# Mutating an antibody Fv against a bacterial sulfurtransferase

Target, a bacterial sulfurtransferase: MNTELPERDGDGYLTDMNAWTPEVARAMAEDDEYELTDEKWQQILKAREYYDEFNVVPPIRKFSKYLGADQKAMFKLWLTGPMKPITKYGGLPKPTGCV

Starting Fv, numbered sequentially along its heavy (H:) and light (L:) chains: VH: EVQLVESGGGLVQPGGSLRLSCAASGFYFLVSRMNWVRQAPGKGLEWVGEIEMKLNGGTTHYAESVKGRFTISRDDSKNSLYLQMNSLKTEDTAVYYCARLLGLPPSDDGGRAKRDPWGQGTTVTVSS VL: DIVMTQTPLSLSVTPGQPASISCKSSQSLVDSDGDTYLNWVLQKPGQSPQRLIYEVSNRFSGVPDRFSGSGSGTDFTLKISRVEAEDVGVYYCMQYFDLPTFGQGTKLEIK

This is the structural model for those sequences.
């Protein structure tokens, strides 16, 4: 895909959250050589729903309850702390605290 | 903005069937748990049932009063929720709402949850 | 099923006076992390229900400061510090610790 990416900061986050679209997210992941499986994608959308509702990024404990998923399964799926890739490819603010 | 629009209500005789629809927009329906809630004339709210997002198994649960007679389904490609009602009884007479019934942790400083609207409802009347 | 019991079922209040509504659950609504799964919903006359308070005490956006929720475990309270004409309607507590259930509702009227 020859989609030009919006500006990203040094950590790979969008500098303008309003530039996010599903197409931008996929292009960001492709550029980073990061696999966005359907399961990962749906968790990203759930995180965007949370942010739309509360205007904050949740810690993993609250998000896993909101999603209805086990935290250990999420760490296995994302192979890292889940909230960083979720928020990066979700066009959301960087998480603070434990990821 | 979130919108939920119920349709398909009407007058039906006891023992009959009816299918309700709910069109959703303004949120990620694909990843939302959806619910049916009803309100009989002059009565309180009664939860009817739920359907989970497909990632979490797409499972349904029902209130005991409707179990075996009502079936909830979803079509994620059309952002639509359905309630198939069979073997209807007069006590099923109610306004039927679709809704998200979100379980949410407390917000941190400054943030408050949006008032997620319920739909306007659709009226089902079961009468001889 | 978790039974939610509201008292009173009807409440008539002089404008400017406080109102208090009790909600009791048949079992604890608190999970192992300490989160409590109790909401309040308001249905104004002729309208669809609307969300008022989530997780015991958090007001939804646009809900006036005169509304406050409190409680723990199985005993919960919704308070309105000074009732206004626009507050008339039926108030429901709702749990979502398990399959959702509602209280019977408390009808608030102005004297």

All structures and binding effects here are computed rather than measured, and may be mistaken.

## H:L30I and H:R33N

Problem: H:Leu30 rests against the target's Gln42, while H:Arg33 has no lasting target contact. What binding outcome is expected from H:L30I with H:R33N?

Solution: Likely improved over the start, so this design becomes the parent, the base for further mutations. H:Ile30 only grazes target Leu45, H:Asn33 makes no stable contact, and H:Lys114 stops packing against target Asp52. These contacts do not explain the gain.

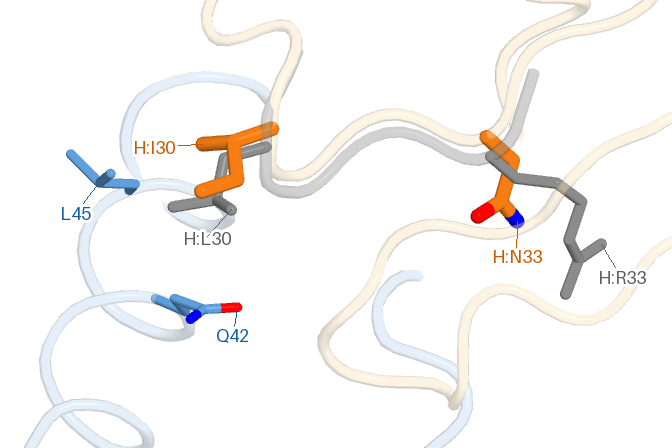
H:L30I and H:R33N with target Gln42 and Leu45, old side chains in gray, new in orange and target residues in blue. Each close-up shows one of several predicted models, with close polar atoms joined by dashes; the text goes by what most predictions agree on, which may be fewer bonds.

## H:K114N

Problem: H:Lys114 hydrogen-bonds to the target backbone at Asp52 and, through its own backbone, at Glu53. What does H:K114N mean for binding?

Solution: Reduced binding is predicted, and the parent stays. Asparagine keeps those bonds and packs against Glu53. The cost may come from removing a positive charge beside acidic target residues.

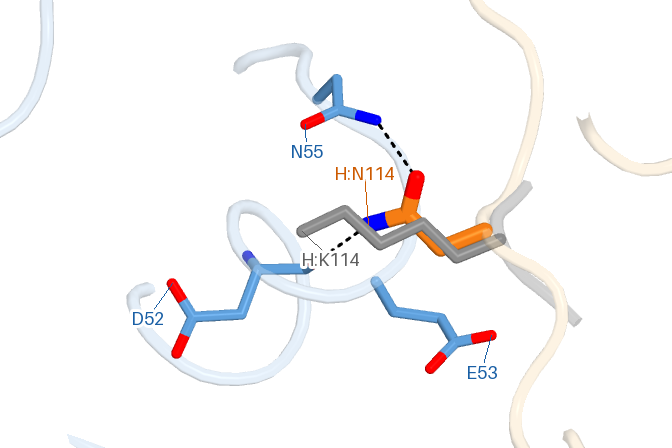
H:K114N with target Asp52, Glu53 and Asn55.

## H:P105W

Problem: H:Pro105 lies against target Phe54. Would H:P105W make the Fv bind any differently?

Solution: Yes, far more weakly by prediction, so it is dropped. Tryptophan still meets Phe54, and its backbone hydrogen-bonds to target Lys62. The contacts leave the loss unexplained, though the bulky indole may fit this CDR-H3 loop poorly.

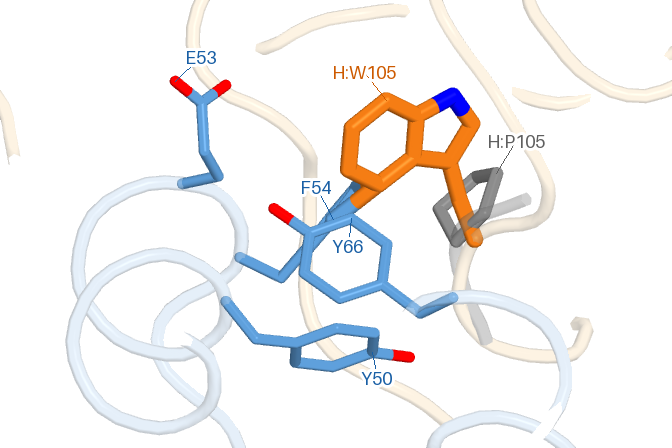
H:P105W with target Tyr50, Glu53, Phe54 and Tyr66.

## H:R112K

Problem: H:Arg112 brushes target Glu53, Phe54 and Asn55. How is H:R112K expected to compare with the parent?

Solution: Binding is likely improved, and the mutation is carried forward. Lysine still skims Glu53 and Phe54, while the H:Pro106 backbone gains a hydrogen bond to target Lys62. A slimmer positive side chain may let the loop settle better.

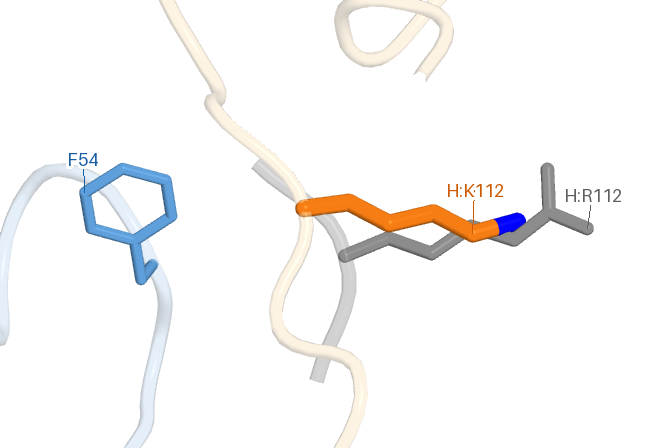
H:R112K with target Phe54.

## H:D109L

Problem: H:Asp109 lightly touches target Val56 and Val57. What is the consequence of H:D109L?

Solution: Predicted binding falls, so aspartate stays. Leucine finds no steady contact, despite the hydrophobic valines. H:Leu104 shifts from target Phe54 to Lys65, and H:Pro106 trades its bond to target Lys62 for packing against Tyr50 and Phe54. Losing the acid seems to rearrange the loop unfavorably.

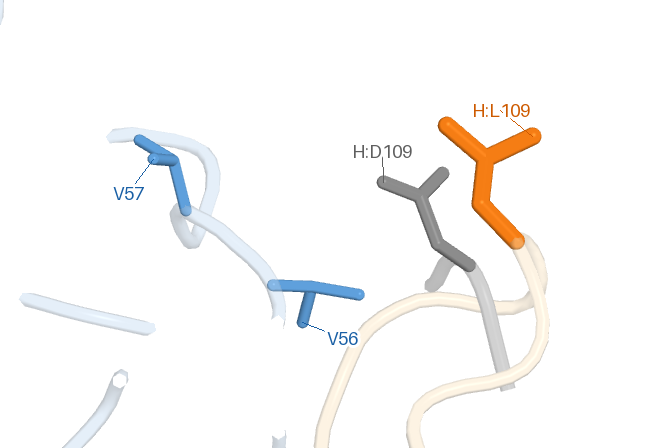
H:D109L with target Val56 and Val57.

## H:R115K

Problem: H:Arg115 makes glancing contact with target Asp52 and Glu53. Would H:R115K change how the Fv binds?

Solution: Yes, it is expected to bind more weakly, and the parent stands. Lysine has no lasting contact, H:Leu55 leaves target Leu67, and H:Pro106 loses its bond to target Lys62. Charge alone appears insufficient; arginine's reach and broad guanidinium group may matter.

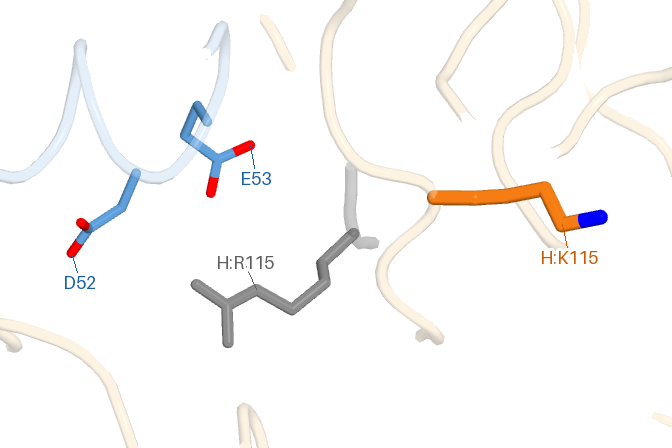
H:R115K with target Asp52 and Glu53.

## H:P105W, H:K112M and L:D35K

Problem: H:Pro105 grazes target Tyr50, Phe54 and Lys62, H:Lys112 brushes target Glu53 and Phe54, and L:Asp35 forms a salt bridge with target Lys65. What is expected from combining H:P105W, H:K112M and L:D35K?

Solution: Binding is likely greatly impaired, and the design is set aside. The complex cannot be modelled reliably, so its contacts are unknown. H:P105W is already unfavorable alone, and L:Lys35 could repel Lys65, but their shares cannot be separated.

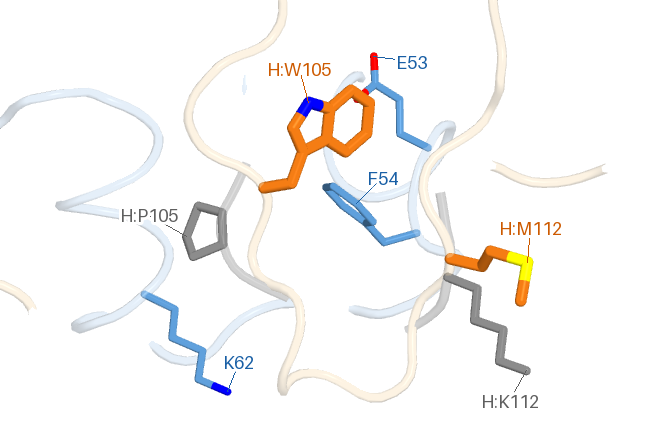
H:P105W and H:K112M with target Glu53, Phe54 and Lys62.

## H:M53W and H:P106I

Problem: H:Met53 leans on target Lys46, and the H:Pro106 backbone hydrogen-bonds to target Lys62. What do H:M53W and H:P106I do to binding?

Solution: Sharply reduced binding is predicted, so neither is kept. H:Trp53 meets target Gln42 and Leu67 instead, while H:Leu55 loses Leu67. H:Ile106 sits against target Tyr50 and Phe54 without the hydrogen bond. Crowding in CDR-H2, loss of proline's rigidity, or both could be responsible.

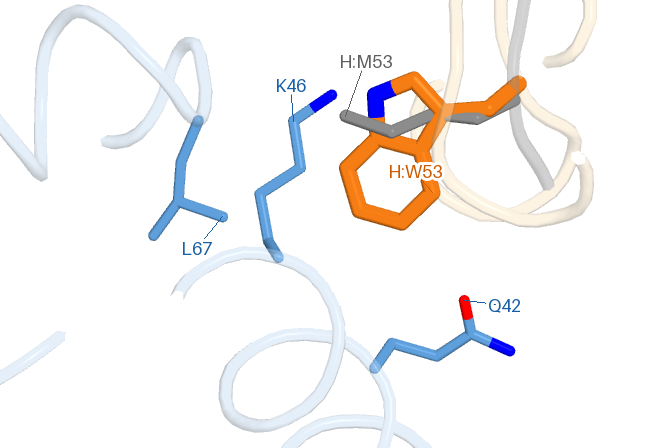
H:M53W with target Gln42, Lys46 and Leu67.

## H:L104F and L:Y37V

Problem: H:Leu104 nestles against target Phe54, and L:Tyr37 just reaches target Lys65. Would a design with H:L104F and L:Y37V bind differently from the parent?

Solution: Yes, much more weakly as modelled, and the parent remains. Phenylalanine keeps the Phe54 contact, while valine has no steady hold on the target. So small a contact change explains little; packing between the antibody's own loops may suffer.

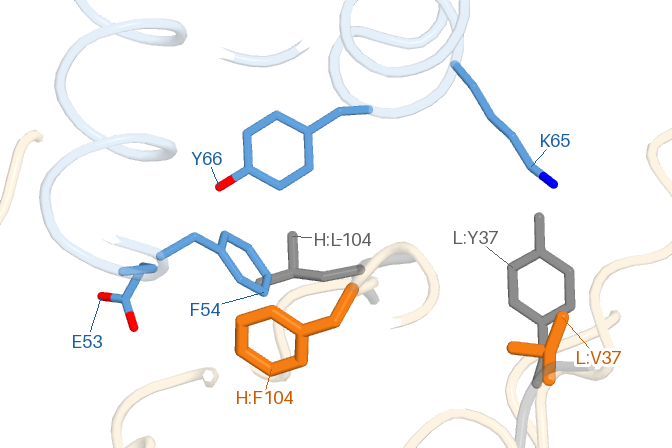
H:L104F and L:Y37V with target Glu53, Phe54, Lys65 and Tyr66.

## H:L102E, H:P105F and H:D109E

Problem: H:Leu102 rests on target Glu53, H:Pro105 skims target Tyr50, Phe54 and Lys62, and H:Asp109 grazes target Val56 and Val57. What outcome is expected from H:L102E, H:P105F and H:D109E?

Solution: Likely improved binding, making this the new parent. H:Glu102 forms a salt bridge with target Lys46, H:Phe105 lies along target Lys65, and H:Glu109 still brushes Val56. Elsewhere, the H:Tyr28 backbone gains a hydrogen bond to target Glu49 as H:Ser32 loses its own, and H:Asp108 loses a salt bridge to target Lys62. Pairing one lysine's charge and covering another's hydrocarbon stem plausibly helps, but no single mutation can take the credit.

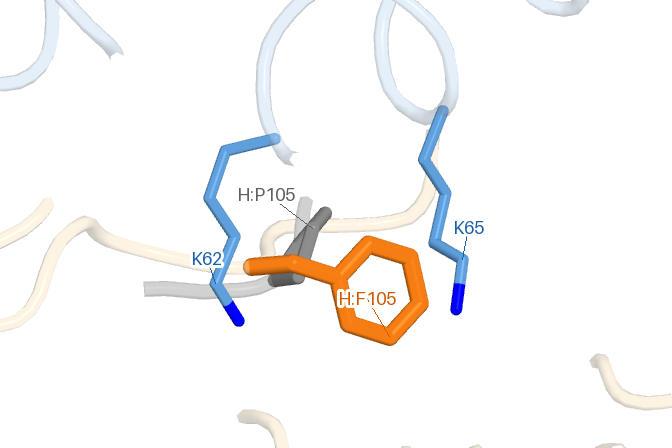
H:P105F with target Lys62 and Lys65.

## H:F27K

Problem: H:Phe27 has only marginal contact with target Glu49. What is the binding consequence of H:F27K?

Solution: A large reduction is predicted, so phenylalanine stays. Lysine grazes target Leu45 rather than pairing with Glu49. Neighboring H:Tyr28 loses its hydrogen bonds to target Arg48 and Glu49 and engages Asp52, while H:Glu102 ends up near the like-charged Glu49. The ring probably supports the shape of CDR-H1.

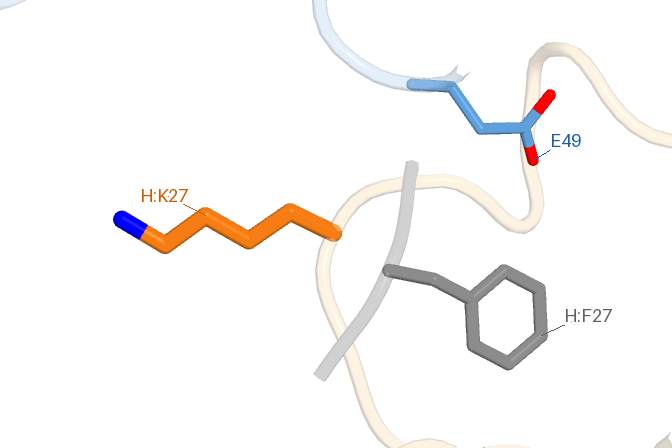
H:F27K with target Glu49.

## H:I30L, H:E102D and L:F60L

Problem: H:Ile30 brushes target Gln42 and Leu45, H:Glu102 pairs with target Lys46, and L:Phe60 lightly touches target Glu53. Would H:I30L, H:E102D and L:F60L together alter binding?

Solution: Yes, it is computed to be far weaker, and none is kept. H:Leu30 rests against Gln42, H:Asp102 retains the salt bridge, and L:Leu60 has no stable contact. H:Arg115 loses its salt bridge to target Asp52 and its backbone's hydrogen bond to Glu53. That indirect loss may matter, though which mutation causes it is unclear.

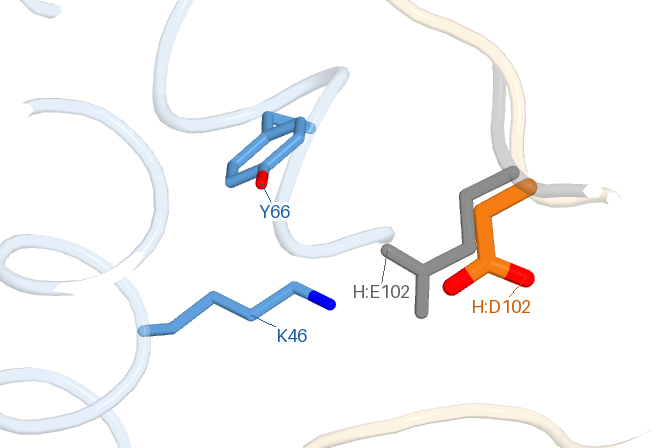
H:E102D with target Lys46 and Tyr66.

## H:Y28M, H:G111W and H:K112F

Problem: H:Tyr28 covers target Leu45, Arg48 and Glu49, hydrogen-bonding to Arg48 and Glu49. H:Gly111 grazes target Phe54, and H:Lys112 skims target Glu53 and Phe54. What is expected of H:Y28M with H:G111W and H:K112F?

Solution: Binding is likely severely impaired, so the parent stands. No trustworthy bound arrangement emerges. Losing tyrosine's ring and hydroxyl, replacing a flexible glycine with bulk, and removing a positive charge could each contribute.

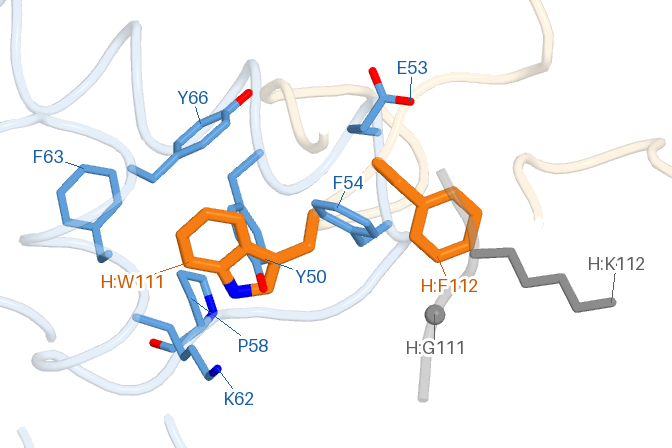
H:G111W and H:K112F laid onto the parent's pose, with target Tyr50, Glu53, Phe54, Pro58, Lys62, Phe63 and Tyr66.

## L:D35Y

Problem: L:Asp35 forms salt bridges with target Lys62 and Lys65 and packs against the latter. What does L:D35Y mean for binding?

Solution: Essentially unaltered binding is predicted, and the parent is retained. Tyrosine keeps the packing without the salt bridges. Meanwhile H:Asp108 pairs with Lys62 and H:Ser107 meets target Phe54, which may compensate.

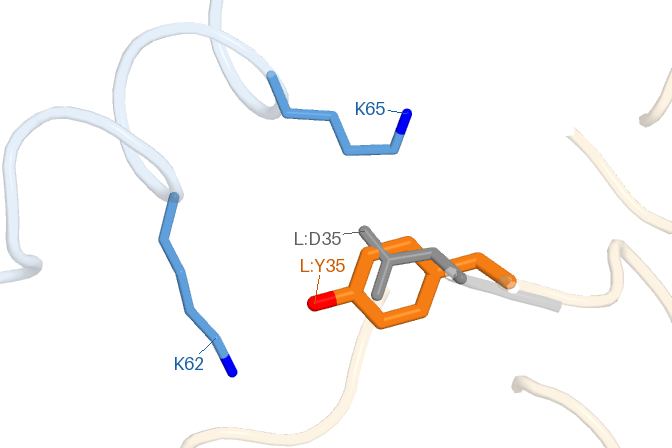
L:D35Y with target Lys62 and Lys65.

## H:R115Y

Problem: H:Arg115 now forms salt bridges with target Glu49 and Asp52, and holds Glu53 through packing and a backbone hydrogen bond. Would H:R115Y leave the Fv binding any differently?

Solution: Yes, far more weakly by prediction, so arginine stays. Tyrosine keeps only the packing. H:Lys114 also loses its grip on Glu53, and H:Tyr28 its bond to Glu49. A neutral ring seems a poor substitute for arginine at this acidic patch.

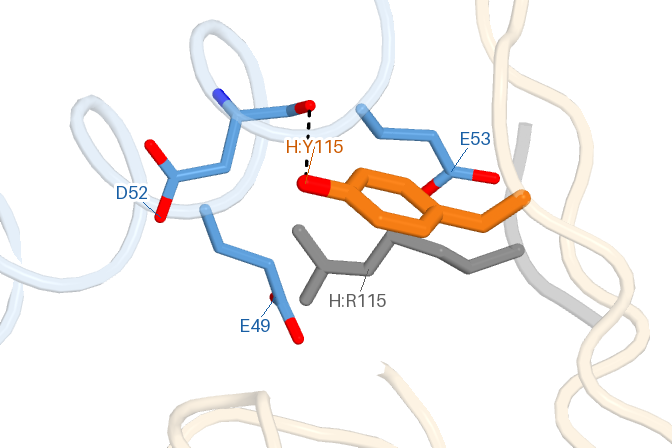
H:R115Y with target Glu49, Asp52 and Glu53.

## What does this target want from a binder?

The best design carries H:L30I, H:R33N, H:L102E, H:P105F, H:D109E and H:R112K. It is predicted to bind far better than the start, with a confidently modelled interface.

Its sequence: VH: EVQLVESGGGLVQPGGSLRLSCAASGFYFIVSNMNWVRQAPGKGLEWVGEIEMKLNGGTTHYAESVKGRFTISRDDSKNSLYLQMNSLKTEDTAVYYCARLEGLFPSDEGGKAKRDPWGQGTTVTVSS VL: DIVMTQTPLSLSVTPGQPASISCKSSQSLVDSDGDTYLNWVLQKPGQSPQRLIYEVSNRFSGVPDRFSGSGSGTDFTLKISRVEAEDVGVYYCMQYFDLPTFGQGTKLEIK

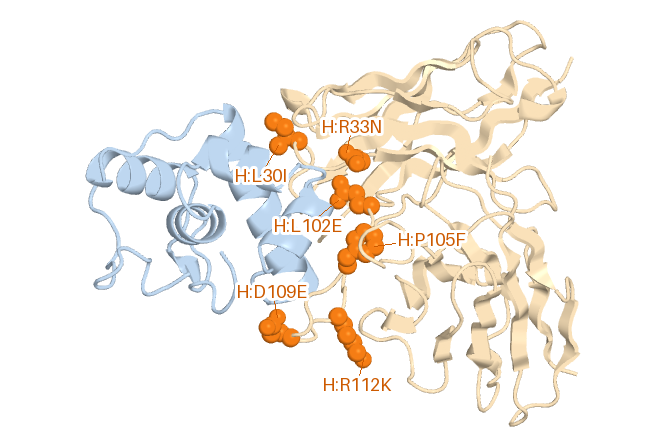
The final complex, with the target pale blue, the Fv pale orange and side chains that differ from the start as orange spheres.

The predictions favor matching the target's charged patches. Its acidic Glu49, Asp52 and Glu53 are met by H:Arg100, H:Lys114 and H:Arg115, and even lysine falls short at H:115. Its lysines are met by acids: H:Glu102 for Lys46, and L:Asp31, L:Asp33 and L:Asp35 for Lys65, although L:35 tolerates tyrosine.

They also favor nonpolar packing around those charges. H:Tyr28 and H:Val31 cover the target helix around Leu45, H:Met53 reaches target Lys46 and Leu67, and H:Phe105 lies on target Lys65. H:Leu104, H:Pro106, H:Ala113 and L:Tyr54 gather around target Phe54.

Light contact does not make a position free to change: the predictions prefer phenylalanine over lysine at H:27, an acid over leucine at H:109, and lysine over arginine at H:112. They disfavor tryptophan at H:105 and the removal of positive charge at H:114 or H:115. Tryptophan at H:53 or H:111 and lysine at L:35 also look risky, though that evidence comes only from combined mutations.